# Notebook: a nanobody against the universal stress protein UspA from Exiguobacterium

Target, universal stress protein UspA: MESQYHTILVAVDGSKTADLAFEKAVKFSKLDHAKLVITHVIDIQTFANVRANKRFIDQNVTEYAQELLDRYEKRAREAGVETVELVIENGSPKTLIPKVIAPRVGAGLIVCGAVGMNAMERIMIGSVSENISRYAKCDIYIVRPKTLK

Starting binder, a nanobody: QVQLQESGGGLEQAGDSLRLSCAASGLTSSDYIMGWFRQAPGKEREFVAYISGGGSWTYYTNSVKGRFTISRDNAKNTVYLQMNSLKPEDTAVYYCARRDGNDIVFHAKFVPYWGQGTQVTVSS

Predicted structure:
Amino acid sequence: MESQYHTILVAVDGSKTADLAFEKAVKFSKLDHAKLVITHVIDIQTFANVRANKRFIDQNVTEYAQELLDRYEKRAREAGVETVELVIENGSPKTLIPKVIAPRVGAGLIVCGAVGMNAMERIMIGSVSENISRYAKCDIYIVRPKTLK
Amino acid sequence: QVQLQESGGGLEQAGDSLRLSCAASGLTSSDYIMGWFRQAPGKEREFVAYISGGGSWTYYTNSVKGRFTISRDNAKNTVYLQMNSLKPEDTAVYYCARRDGNDIVFHAKFVPYWGQGTQVTVSS
């Protein structure tokens, strides 16, 4: 029994698992003719140990996020997704994605990778994805890379 | 063809324990995430627990953490749900579930293989 989503949110961070999550989200968006919202949250905890000029760090991180999402938008449109929206936020991805971004865009489904950029191979599901599954009020699809047993 | 058959349901009192079994046939189960969902009267089928193919990773919905334990015996192609400290809120039909591939999903609509279900009733 298939339900139809009207808005699908995919969270990306530049990792291989985010690429896998993106491909699933594109597939689901095409099947349901849903709007695809692609989001990246700039994790301010990642910068806690850096005491350099904050303005320069903020500029570089924002440019990275914009370039990342521009590449994903291009890929989504080339794959045939009709409606694409980009969302960049600063803060904690594990709380912002399920509590702020998903409700704001009206997401019926959140697609995310099981692990992020810094995850170790032994982790089945990282803290971002676990917190998304805990707090989201919509459906969740967690993409895991294929691993040898 | 994958076939799942649950057993072990019954009527219990609050505080009691019960063990559910799910026998799988049709495919080797070592590469597949398997789990349990439950459906209370008038509610949607909801996630309870998952176990990885090798058995090393488990995941539980919050309401059952510390009370329920999922396990598997791959020699028997069987998955178990040990339910301790039962509460009336645990009353439901319990369904064995098998995932296709490696992805983790919590909504029942993404689950391709189900058993027929076993009733668990917990009285106060």

Nothing described here has been made or tested at the bench: the structures are computed models, and every effect on binding is a prediction. Residues are numbered sequentially along each chain as shown.

## 1. Asp103 and Ile104

The binder is changed by glutamate in place of Asp103 and aspartate in place of Ile104, both in CDR3. What follows for predicted binding is severe impairment, and the starting design remains the best design so far.

Before the edits, Asp103 forms a salt bridge with the target's Lys24 and hydrogen-bonds to its Tyr141 and to the backbone of its Arg144. Ile104 pairs backbone to backbone with the target's Ile142 and packs against it. The edited complex has no reliable model, so the new contacts cannot be read. One likely problem is the charge that Asp104 places beside greasy Ile142; the share owed to Glu103 stays open.

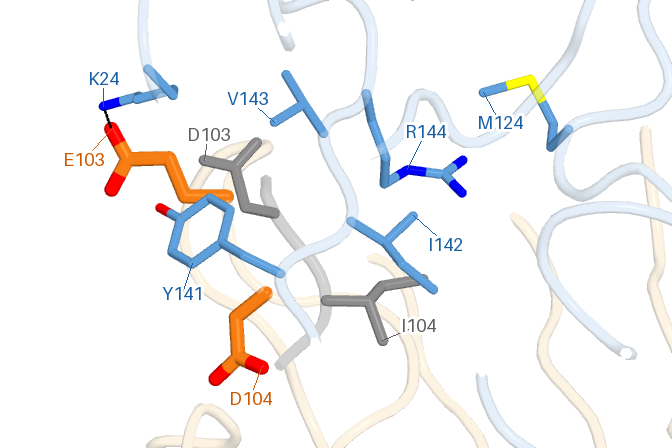
Glutamate in place of Asp103 and aspartate in place of Ile104, with the old side chains gray, the new ones orange and target residues including Lys24, Tyr141, Ile142 and Arg144 blue. Only one of the repeated predictions is pictured each time, with dashes for its possible hydrogen bonds; a bond that most other predictions lack is treated as absent in the text.

## 2. Phe106 and His107

It would seem that threonine in place of Phe106 with serine in place of His107, also in CDR3, leaves predicted affinity for the target higher. This candidate becomes the best design so far.

Phe106 packs on the target's Ser133 and Ile142. Thr106 instead meets the target's Ile140, with hydrogen bonds to its backbone from both its own backbone and its side chain. His107 only packs on the target's Asp139, while Ser107 hydrogen-bonds to Asp139 and Tyr5. Nearby, the binder's Lys109 gains a salt bridge with the target's Asp32. A plausible reason is that small polar side chains can hydrogen-bond to this strand where phenylalanine's cannot. The two edits are not separated.

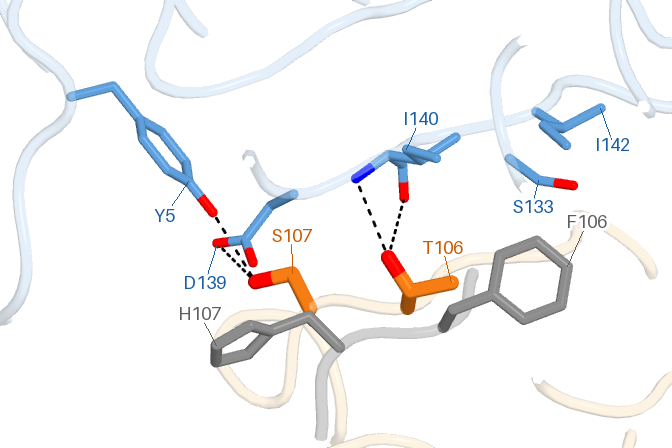
Threonine in place of Phe106 and serine in place of His107, shown with the target's Tyr5, Ser133, Asp139, Ile140 and Ile142.

## 3. Trp57 and Val111

Under leucine in place of Trp57 (CDR2) and leucine in place of Val111 (CDR3), the interface with the target is predicted to become neither stronger nor weaker. The best design so far stays as it is.

Trp57 rests on the target's Met124 and Arg144; Leu57 keeps only Arg144. Residue 111 has no lasting contact with the target in either form. The binder's Tyr59 exchanges a hydrogen bond to the target's Ser133 for packing against it. Perhaps the tryptophan's bulk earns little at this edge of the interface, since a smaller greasy side chain serves about as well.

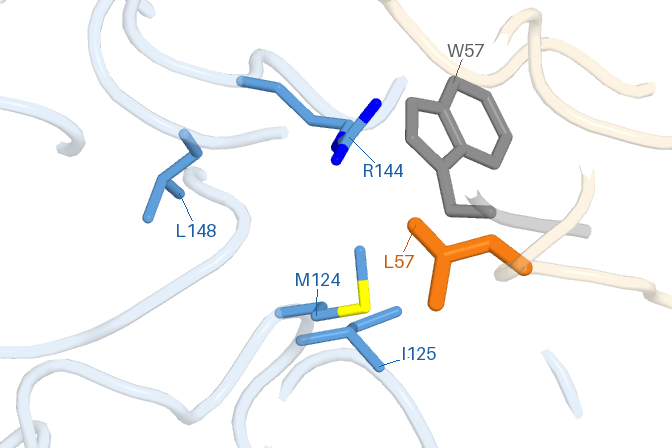
Leucine in place of Trp57, shown with the target's Met124, Ile125, Arg144 and Leu148.

## 4. Val105

For the binder in complex with the target, the variant with threonine in place of Val105 is predicted to be an affinity-enhancing change. It becomes the best design so far.

Val105, in the middle of CDR3, packs on the target's Tyr141. Thr105 keeps that packing and adds a side-chain hydrogen bond to the backbone of the target's Ile140. The binder's Ser107 loses its hydrogen bond to the target's Asp139, evidently an affordable price. As the only edit, threonine earns the credit, probably because it is close to valine in size but carries a hydroxyl.

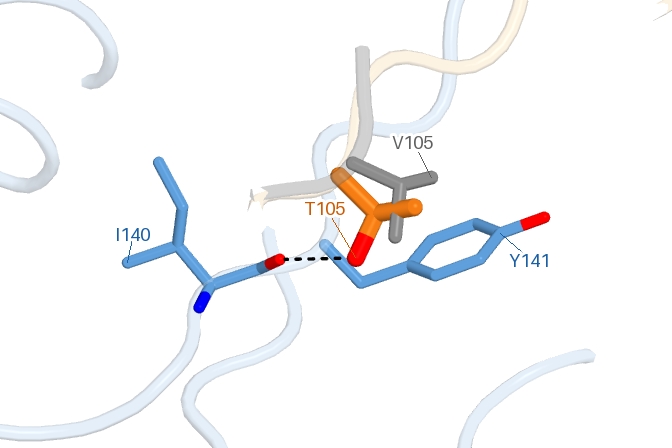
Threonine in place of Val105, shown with the target's Ile140 and Tyr141.

## 5. Asn102 and Ser107

Grafting tyrosine in place of Asn102 and valine in place of Ser107 onto the best design so far is predicted to loosen its grip on the target drastically. The candidate is dropped.

Asn102 sits near the start of the CDR3 contact stretch, hydrogen-bonding to the target's Arg144 and to the backbone of its Pro145. Ser107 hydrogen-bonds to the target's Tyr5 and packs on its Asp139. No trustworthy model of the edited complex exists, so the loss cannot be traced to particular contacts. Valine's inability to hydrogen-bond through its side chain may contribute, but tyrosine's effect is not separated from it.

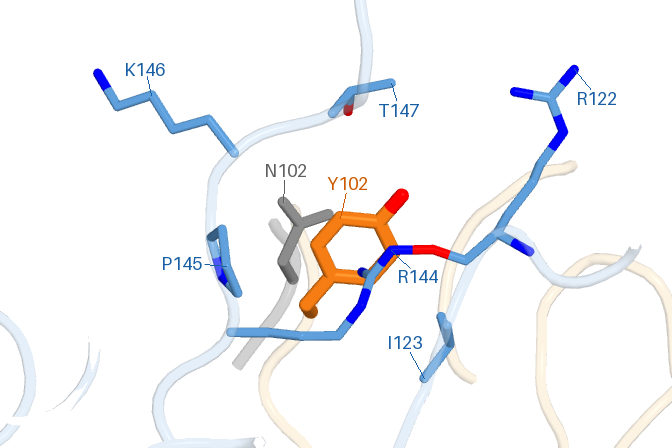
Tyrosine in place of Asn102, laid onto the earlier design's pose, with target residues including Arg144, Pro145 and Lys146.

## 6. Arg99 and Asp103

What the variant with glutamine in place of Arg99 and tryptophan in place of Asp103 does to predicted binding, relative to the best design so far, is reduce it greatly. The best design so far is kept.

Arg99, early in CDR3, hydrogen-bonds to the target's Tyr141; Gln99 finds no lasting contact. Asp103 gives up its salt bridge with the target's Lys24 and its hydrogen bonds to Tyr141 and the Arg144 backbone, leaving Trp103 merely packed on Tyr141. A new backbone pairing between the binder's Asn102 and the target's Arg144 does not make up for this. The likely cost is the lost negative charge opposite Lys24, though both edits remove contacts.

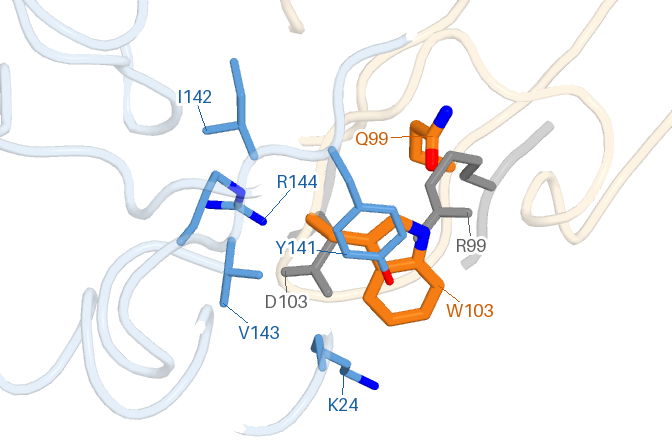
Tryptophan in place of Asp103 and glutamine in place of Arg99, shown with the target's Lys24, Tyr141, Ile142, Val143 and Arg144.

## 7. Thr105 and Phe110

The binder is changed by tyrosine in place of Thr105 and serine in place of Phe110. What follows for predicted binding is heavy impairment, and the edits are not carried forward.

Tyr105 gains contacts with the target's Tyr5 and Phe28 but loses the hydrogen bond to the Ile140 backbone. Phe110, toward the end of CDR3, packs on the target's Tyr5, Phe28, Leu109 and Tyr141; Ser110 keeps none of this. The binder's Asp103 also loses its salt bridge with the target's Lys24. Serine is probably too small and polar to replace phenylalanine in that greasy, aromatic patch, but the pair cannot be split.

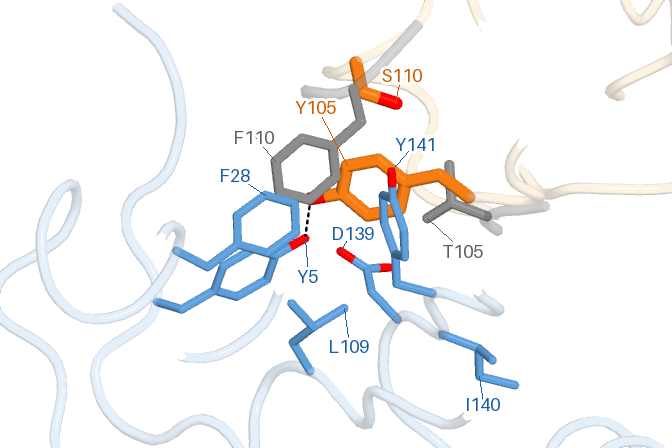
Tyrosine in place of Thr105 and serine in place of Phe110, with target residues including Tyr5, Phe28, Leu109 and Tyr141.

## 8. Asp31 and Asp103

It would seem that valine in place of Asp31 (CDR1) with proline in place of Asp103 leaves predicted affinity for the target far lower. The best design so far is unchanged.

Asp31 has no lasting contact with the target, whereas Asp103 holds Lys24, Tyr141 and the Arg144 backbone. The edited complex cannot be modelled with confidence. Proline has neither a charge for Lys24 nor a side chain that can hydrogen-bond, which may explain much of the drop, although valine was changed in alongside it.

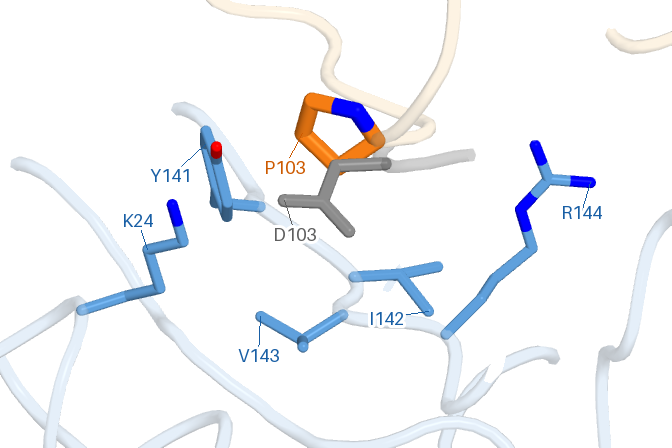
Proline in place of Asp103, shown with the target's Lys24, Tyr141, Ile142, Val143 and Arg144.

## 9. Tyr59 and Asp103

Under threonine in place of Tyr59 (CDR2) and serine in place of Asp103, the interface with the target is predicted to become weaker. The candidate is set aside.

Tyr59 packs on the target's Ser133, and Thr59 makes only fleeting contact there. Ser103 still packs on the target's Tyr141 but loses the salt bridge and both hydrogen bonds of Asp103. A new hydrogen bond from the binder's Ser52 to the target's Glu121 does not offset the losses. Serine is polar but uncharged, so it probably cannot stand in for aspartate opposite Lys24; Thr59 may add to the harm.

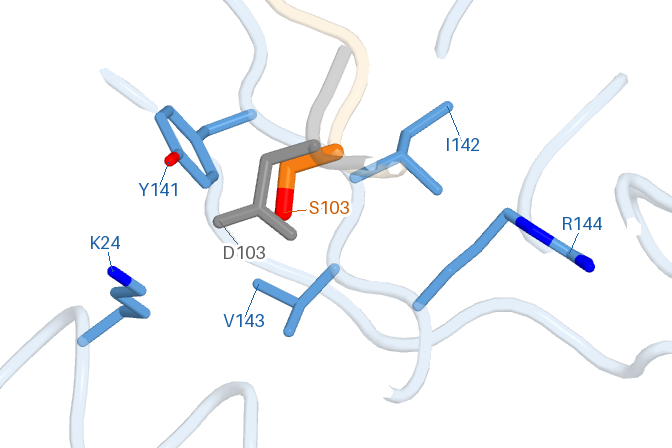
Serine in place of Asp103, shown with the target's Lys24, Tyr141, Ile142, Val143 and Arg144.

## 10. Asn102 and Lys109

For the binder in complex with the target, the variant with serine in place of Asn102 and arginine in place of Lys109 is predicted to be an affinity-neutral change. The best design so far carries on without it.

Ser102 loses the side-chain hydrogen bonds of Asn102 but makes a backbone hydrogen bond to the target's Arg144. Lys109, late in CDR3, has a salt bridge with the target's Asp32, and Arg109 retains it while packing on Glu2 instead of Tyr5. The shared positive charge is a likely reason that position 109 accepts the exchange, unless one edit hides a cost of the other.

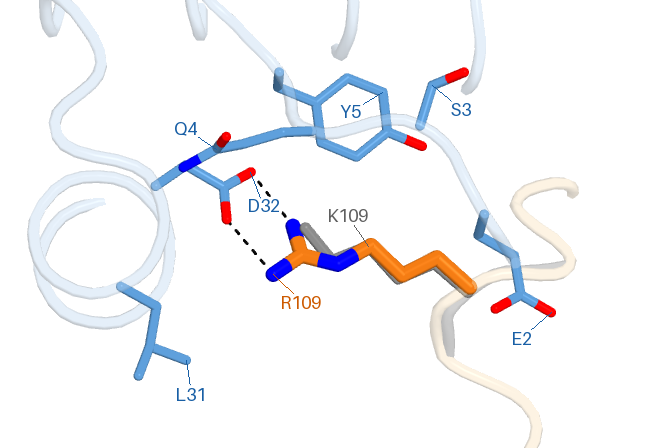
Arginine in place of Lys109, with target residues including Glu2, Ser3, Tyr5 and Asp32.

## 11. Trp57

Grafting leucine in place of Trp57 alone onto the best design so far is predicted to leave its grip on the target unchanged. The edit is not carried forward.

In this design Trp57 has no lasting contact with the target, and Leu57 packs on Ile125. The binder's Arg99 now lies close to the target's Lys24, a pairing of like charges. That may cancel a small gain from the greasy contact, but either effect could simply be minor.

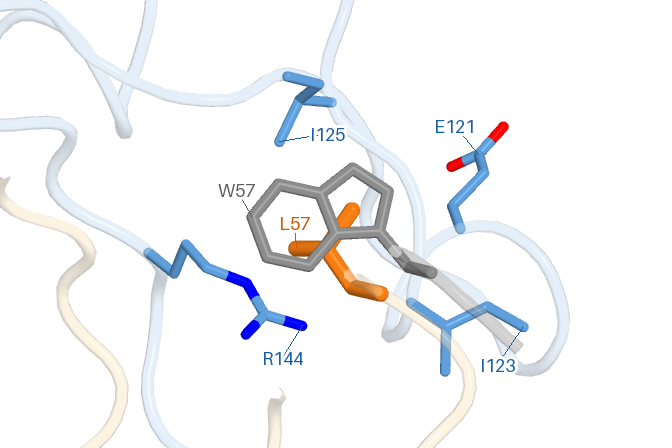
Leucine in place of Trp57, shown with the target's Glu121, Ile123, Ile125 and Arg144.

## 12. Ile104 and Ser107

What the variant with leucine in place of Ile104 and tyrosine in place of Ser107 does to predicted binding, relative to the best design so far, is reduce it greatly. The best design so far remains.

Ile104 pairs through its backbone with the target's Ile142 and packs on Ile125. Ser107 hydrogen-bonds to the target's Tyr5 and packs on Asp139. The edited complex yields no dependable model. Leucine is as greasy as isoleucine, so tyrosine's much greater bulk is the easier suspect, but no contact evidence settles it.

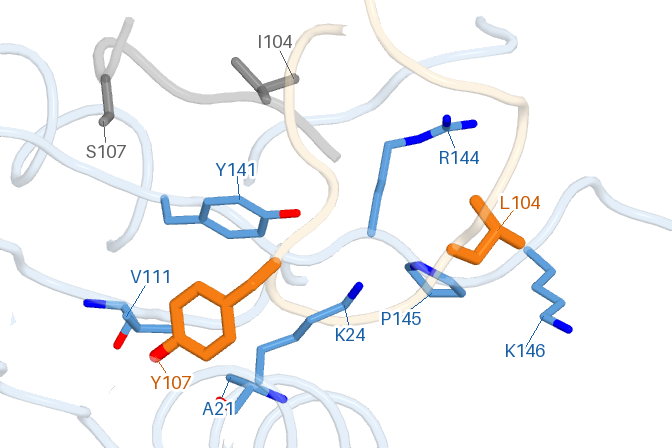
Leucine in place of Ile104 and tyrosine in place of Ser107, laid onto the earlier design's pose, with target residues including Lys24, Tyr141 and Arg144.

## 13. Trp57 and Pro112

The binder is changed by leucine in place of Trp57 and aspartate in place of Pro112, at the far end of CDR3. What follows for binding is a predicted enhancement, and this candidate becomes the best design so far.

Leu57 packs on the target's Ile125 and Arg144, where Trp57 has no lasting contact. Neither Pro112 nor Asp112 touches the target steadily, and the binder's Arg99 again sits near the like-charged Lys24. Since leucine alone is predicted neutral on the same background, the gain seems to need Asp112, alone or in combination. The contacts do not show why.

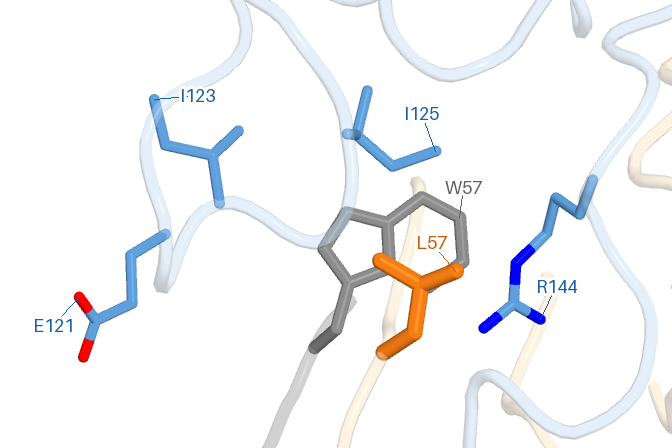
Leucine in place of Trp57, shown with the target's Glu121, Ile123, Ile125 and Arg144.

## 14. Asp103 and Thr105

It would seem that tyrosine in place of Asp103 with valine in place of Thr105 leaves predicted affinity for the target far lower. The candidate is dropped.

Asp103 again supplies the salt bridge with the target's Lys24 and hydrogen bonds to Tyr141 and the Arg144 backbone. Thr105 hydrogen-bonds to the Ile140 backbone, which valine's side chain cannot do. The new complex has no reliable model. Tyrosine's lack of a negative charge for Lys24 probably adds to the cost of losing threonine, but the two are not separated here.

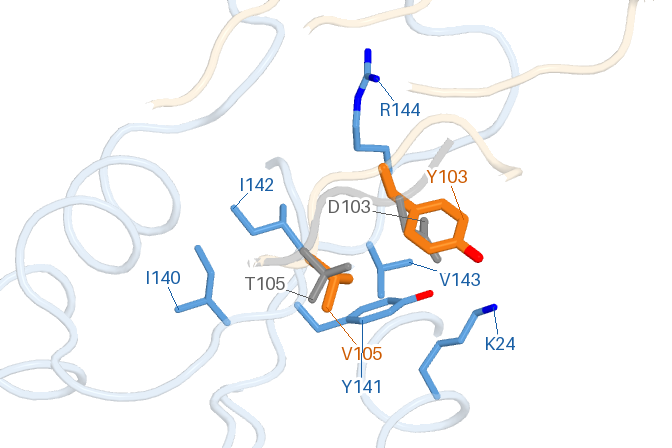
Tyrosine in place of Asp103 and valine in place of Thr105, laid onto the earlier design's pose, with target residues including Lys24, Ile140, Tyr141 and Arg144.

## 15. Arg99 and Lys109

Under threonine in place of Arg99 and arginine in place of Lys109, the interface with the target is predicted to become stronger. This candidate becomes the best design so far.

Arg99 hydrogen-bonds to and packs on the target's Tyr141 but lies close to Lys24. Thr99 keeps the packing without the charge. Arg109 retains the salt bridge with the target's Asp32 and packs on Gln4, Tyr5 and Asp32. In the binder's framework, Arg45 gains a salt bridge with the target's Glu2, and Glu44 a hydrogen bond to Ser3. Relief of the repulsion near Lys24 may help, but the edits share the credit.

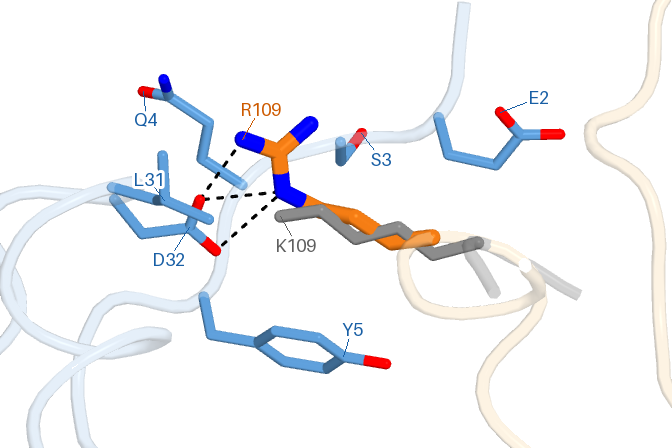
Arginine in place of Lys109, with target residues including Glu2, Gln4, Tyr5 and Asp32.

## 16. Thr99 and Asn102

For the binder in complex with the target, the variant with leucine in place of Thr99 and leucine in place of Asn102 is predicted to be a strongly affinity-reducing change. The best design so far stands.

Thr99 packs on the target's Tyr141, and Leu99 finds no lasting contact. Asn102 hardly meets the target's Arg144 in this design, yet Leu102 packs on Arg144 and Lys146 and adds a backbone hydrogen bond to Arg144. Elsewhere, the binder's Tyr59 and Thr106 lose hydrogen bonds to the Ser133 backbone and to Asp139. These mixed changes do not fully explain so large a drop.

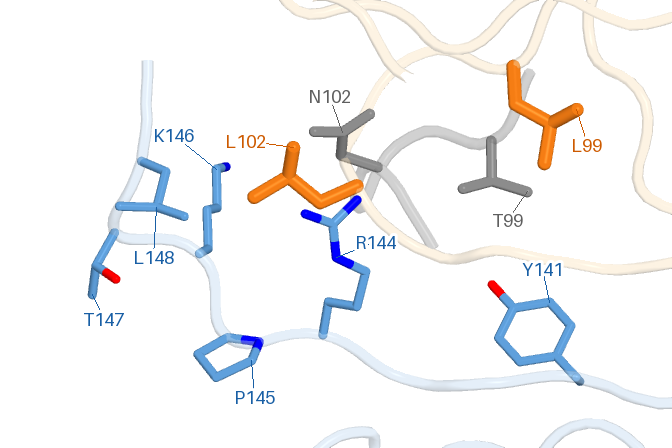
Leucine in place of Asn102 and leucine in place of Thr99, with target residues including Tyr141, Arg144 and Lys146.

## 17. Thr99 and Asp103

Grafting tryptophan in place of Thr99 and alanine in place of Asp103 onto the best design so far is predicted to loosen its grip on the target severely. Neither edit is kept.

Trp99 loses the packing on the target's Tyr141. Ala103 still packs there but has no salt bridge with Lys24 and no side-chain hydrogen bonds. The binder's Arg45 also loses its salt bridge with the target's Glu2. Alanine's missing charge is a likely contributor, with tryptophan's share unresolved.

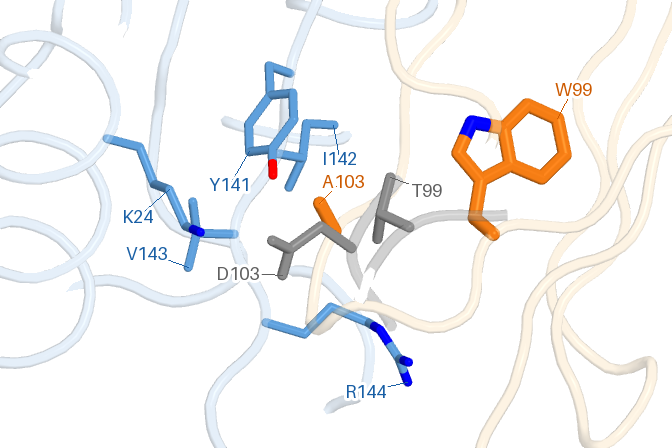
Alanine in place of Asp103 and tryptophan in place of Thr99, shown with the target's Lys24, Tyr141, Ile142, Val143 and Arg144.

## 18. Asp103

What the variant with tryptophan in place of Asp103 does to predicted binding, relative to the best design so far, is reduce it greatly. The edit is not carried forward.

Trp103 packs on the target's Tyr141 but loses the salt bridge with Lys24 and the hydrogen bonds to Tyr141 and the Arg144 backbone. The binder's Asp31 gains a salt bridge with Arg144, which does not compensate. With no second edit, the loss belongs to this exchange, most likely because a large, uncharged aromatic cannot answer Lys24 as aspartate does.

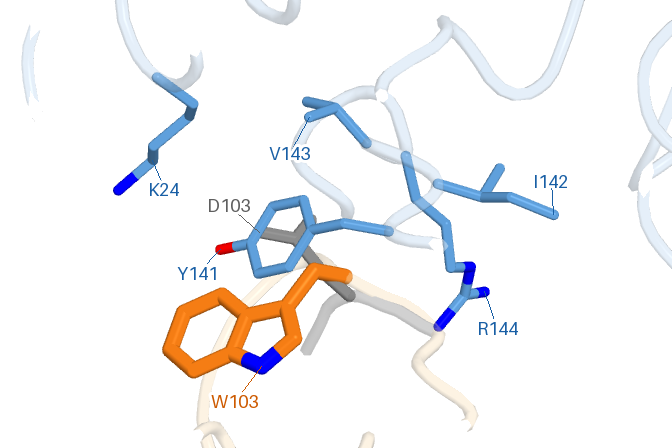
Tryptophan in place of Asp103, shown with the target's Lys24, Tyr141, Ile142, Val143 and Arg144.

## The overall best design

The candidate from trial 15 finishes as the overall best, with predicted binding far better than the start. It carries leucine at 57, threonine at 99, 105 and 106, serine at 107, arginine at 109 and aspartate at 112.

Final binder: QVQLQESGGGLEQAGDSLRLSCAASGLTSSDYIMGWFRQAPGKEREFVAYISGGGSLTYYTNSVKGRFTISRDNAKNTVYLQMNSLKPEDTAVYYCARTDGNDITTSARFVDYWGQGTQVTVSS

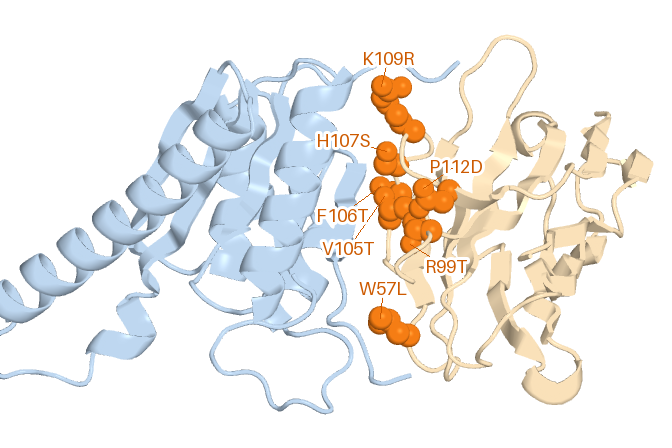
The whole final complex, with the target pale blue, the binder pale orange and the side chains that differ from the start as orange spheres.

## What this target wants from a binder

The predictions favor a CDR3 that lies along the target's strand from Asp139 to Val143 and matches its chemistry residue by residue. Aspartate at 103 is the clearest requirement. It answers Lys24 and also holds Tyr141 and the Arg144 backbone. All six replacements tried there accompany losses, and tryptophan fails even alone. Glutamate keeps the charge, but it was tried only beside a disruptive-looking partner, so its own effect is unknown.

Next to it, isoleucine at 104 suits greasy Ile142; aspartate and leucine there appear only in losing pairs. Threonine at 105 is favored over valine on its own evidence, while tyrosine is doubtful. Threonine at 106 and serine at 107 are favored as a pair, and valine or tyrosine at 107 looks risky. Phenylalanine at 110 fits the patch around Tyr5, Phe28, Leu109 and Tyr141, and serine seems a poor substitute.

A positive charge at 109 suits Asp32, with lysine and arginine both acceptable. At 99, threonine looks better than arginine near Lys24, though only in combination; glutamine, leucine and tryptophan all sit in losing pairs. At 102, serine is tolerated in a neutral pair, whereas tyrosine and leucine accompany large losses.

At the CDR2 edge, leucine at 57 does about as well as tryptophan, and tyrosine at 59 is the safer choice near Ser133. Aspartate at 112 seems to help without touching the target, for reasons the models leave open. Above all, the predictions advise against giving up the charge at 103 for extra bulk or grease.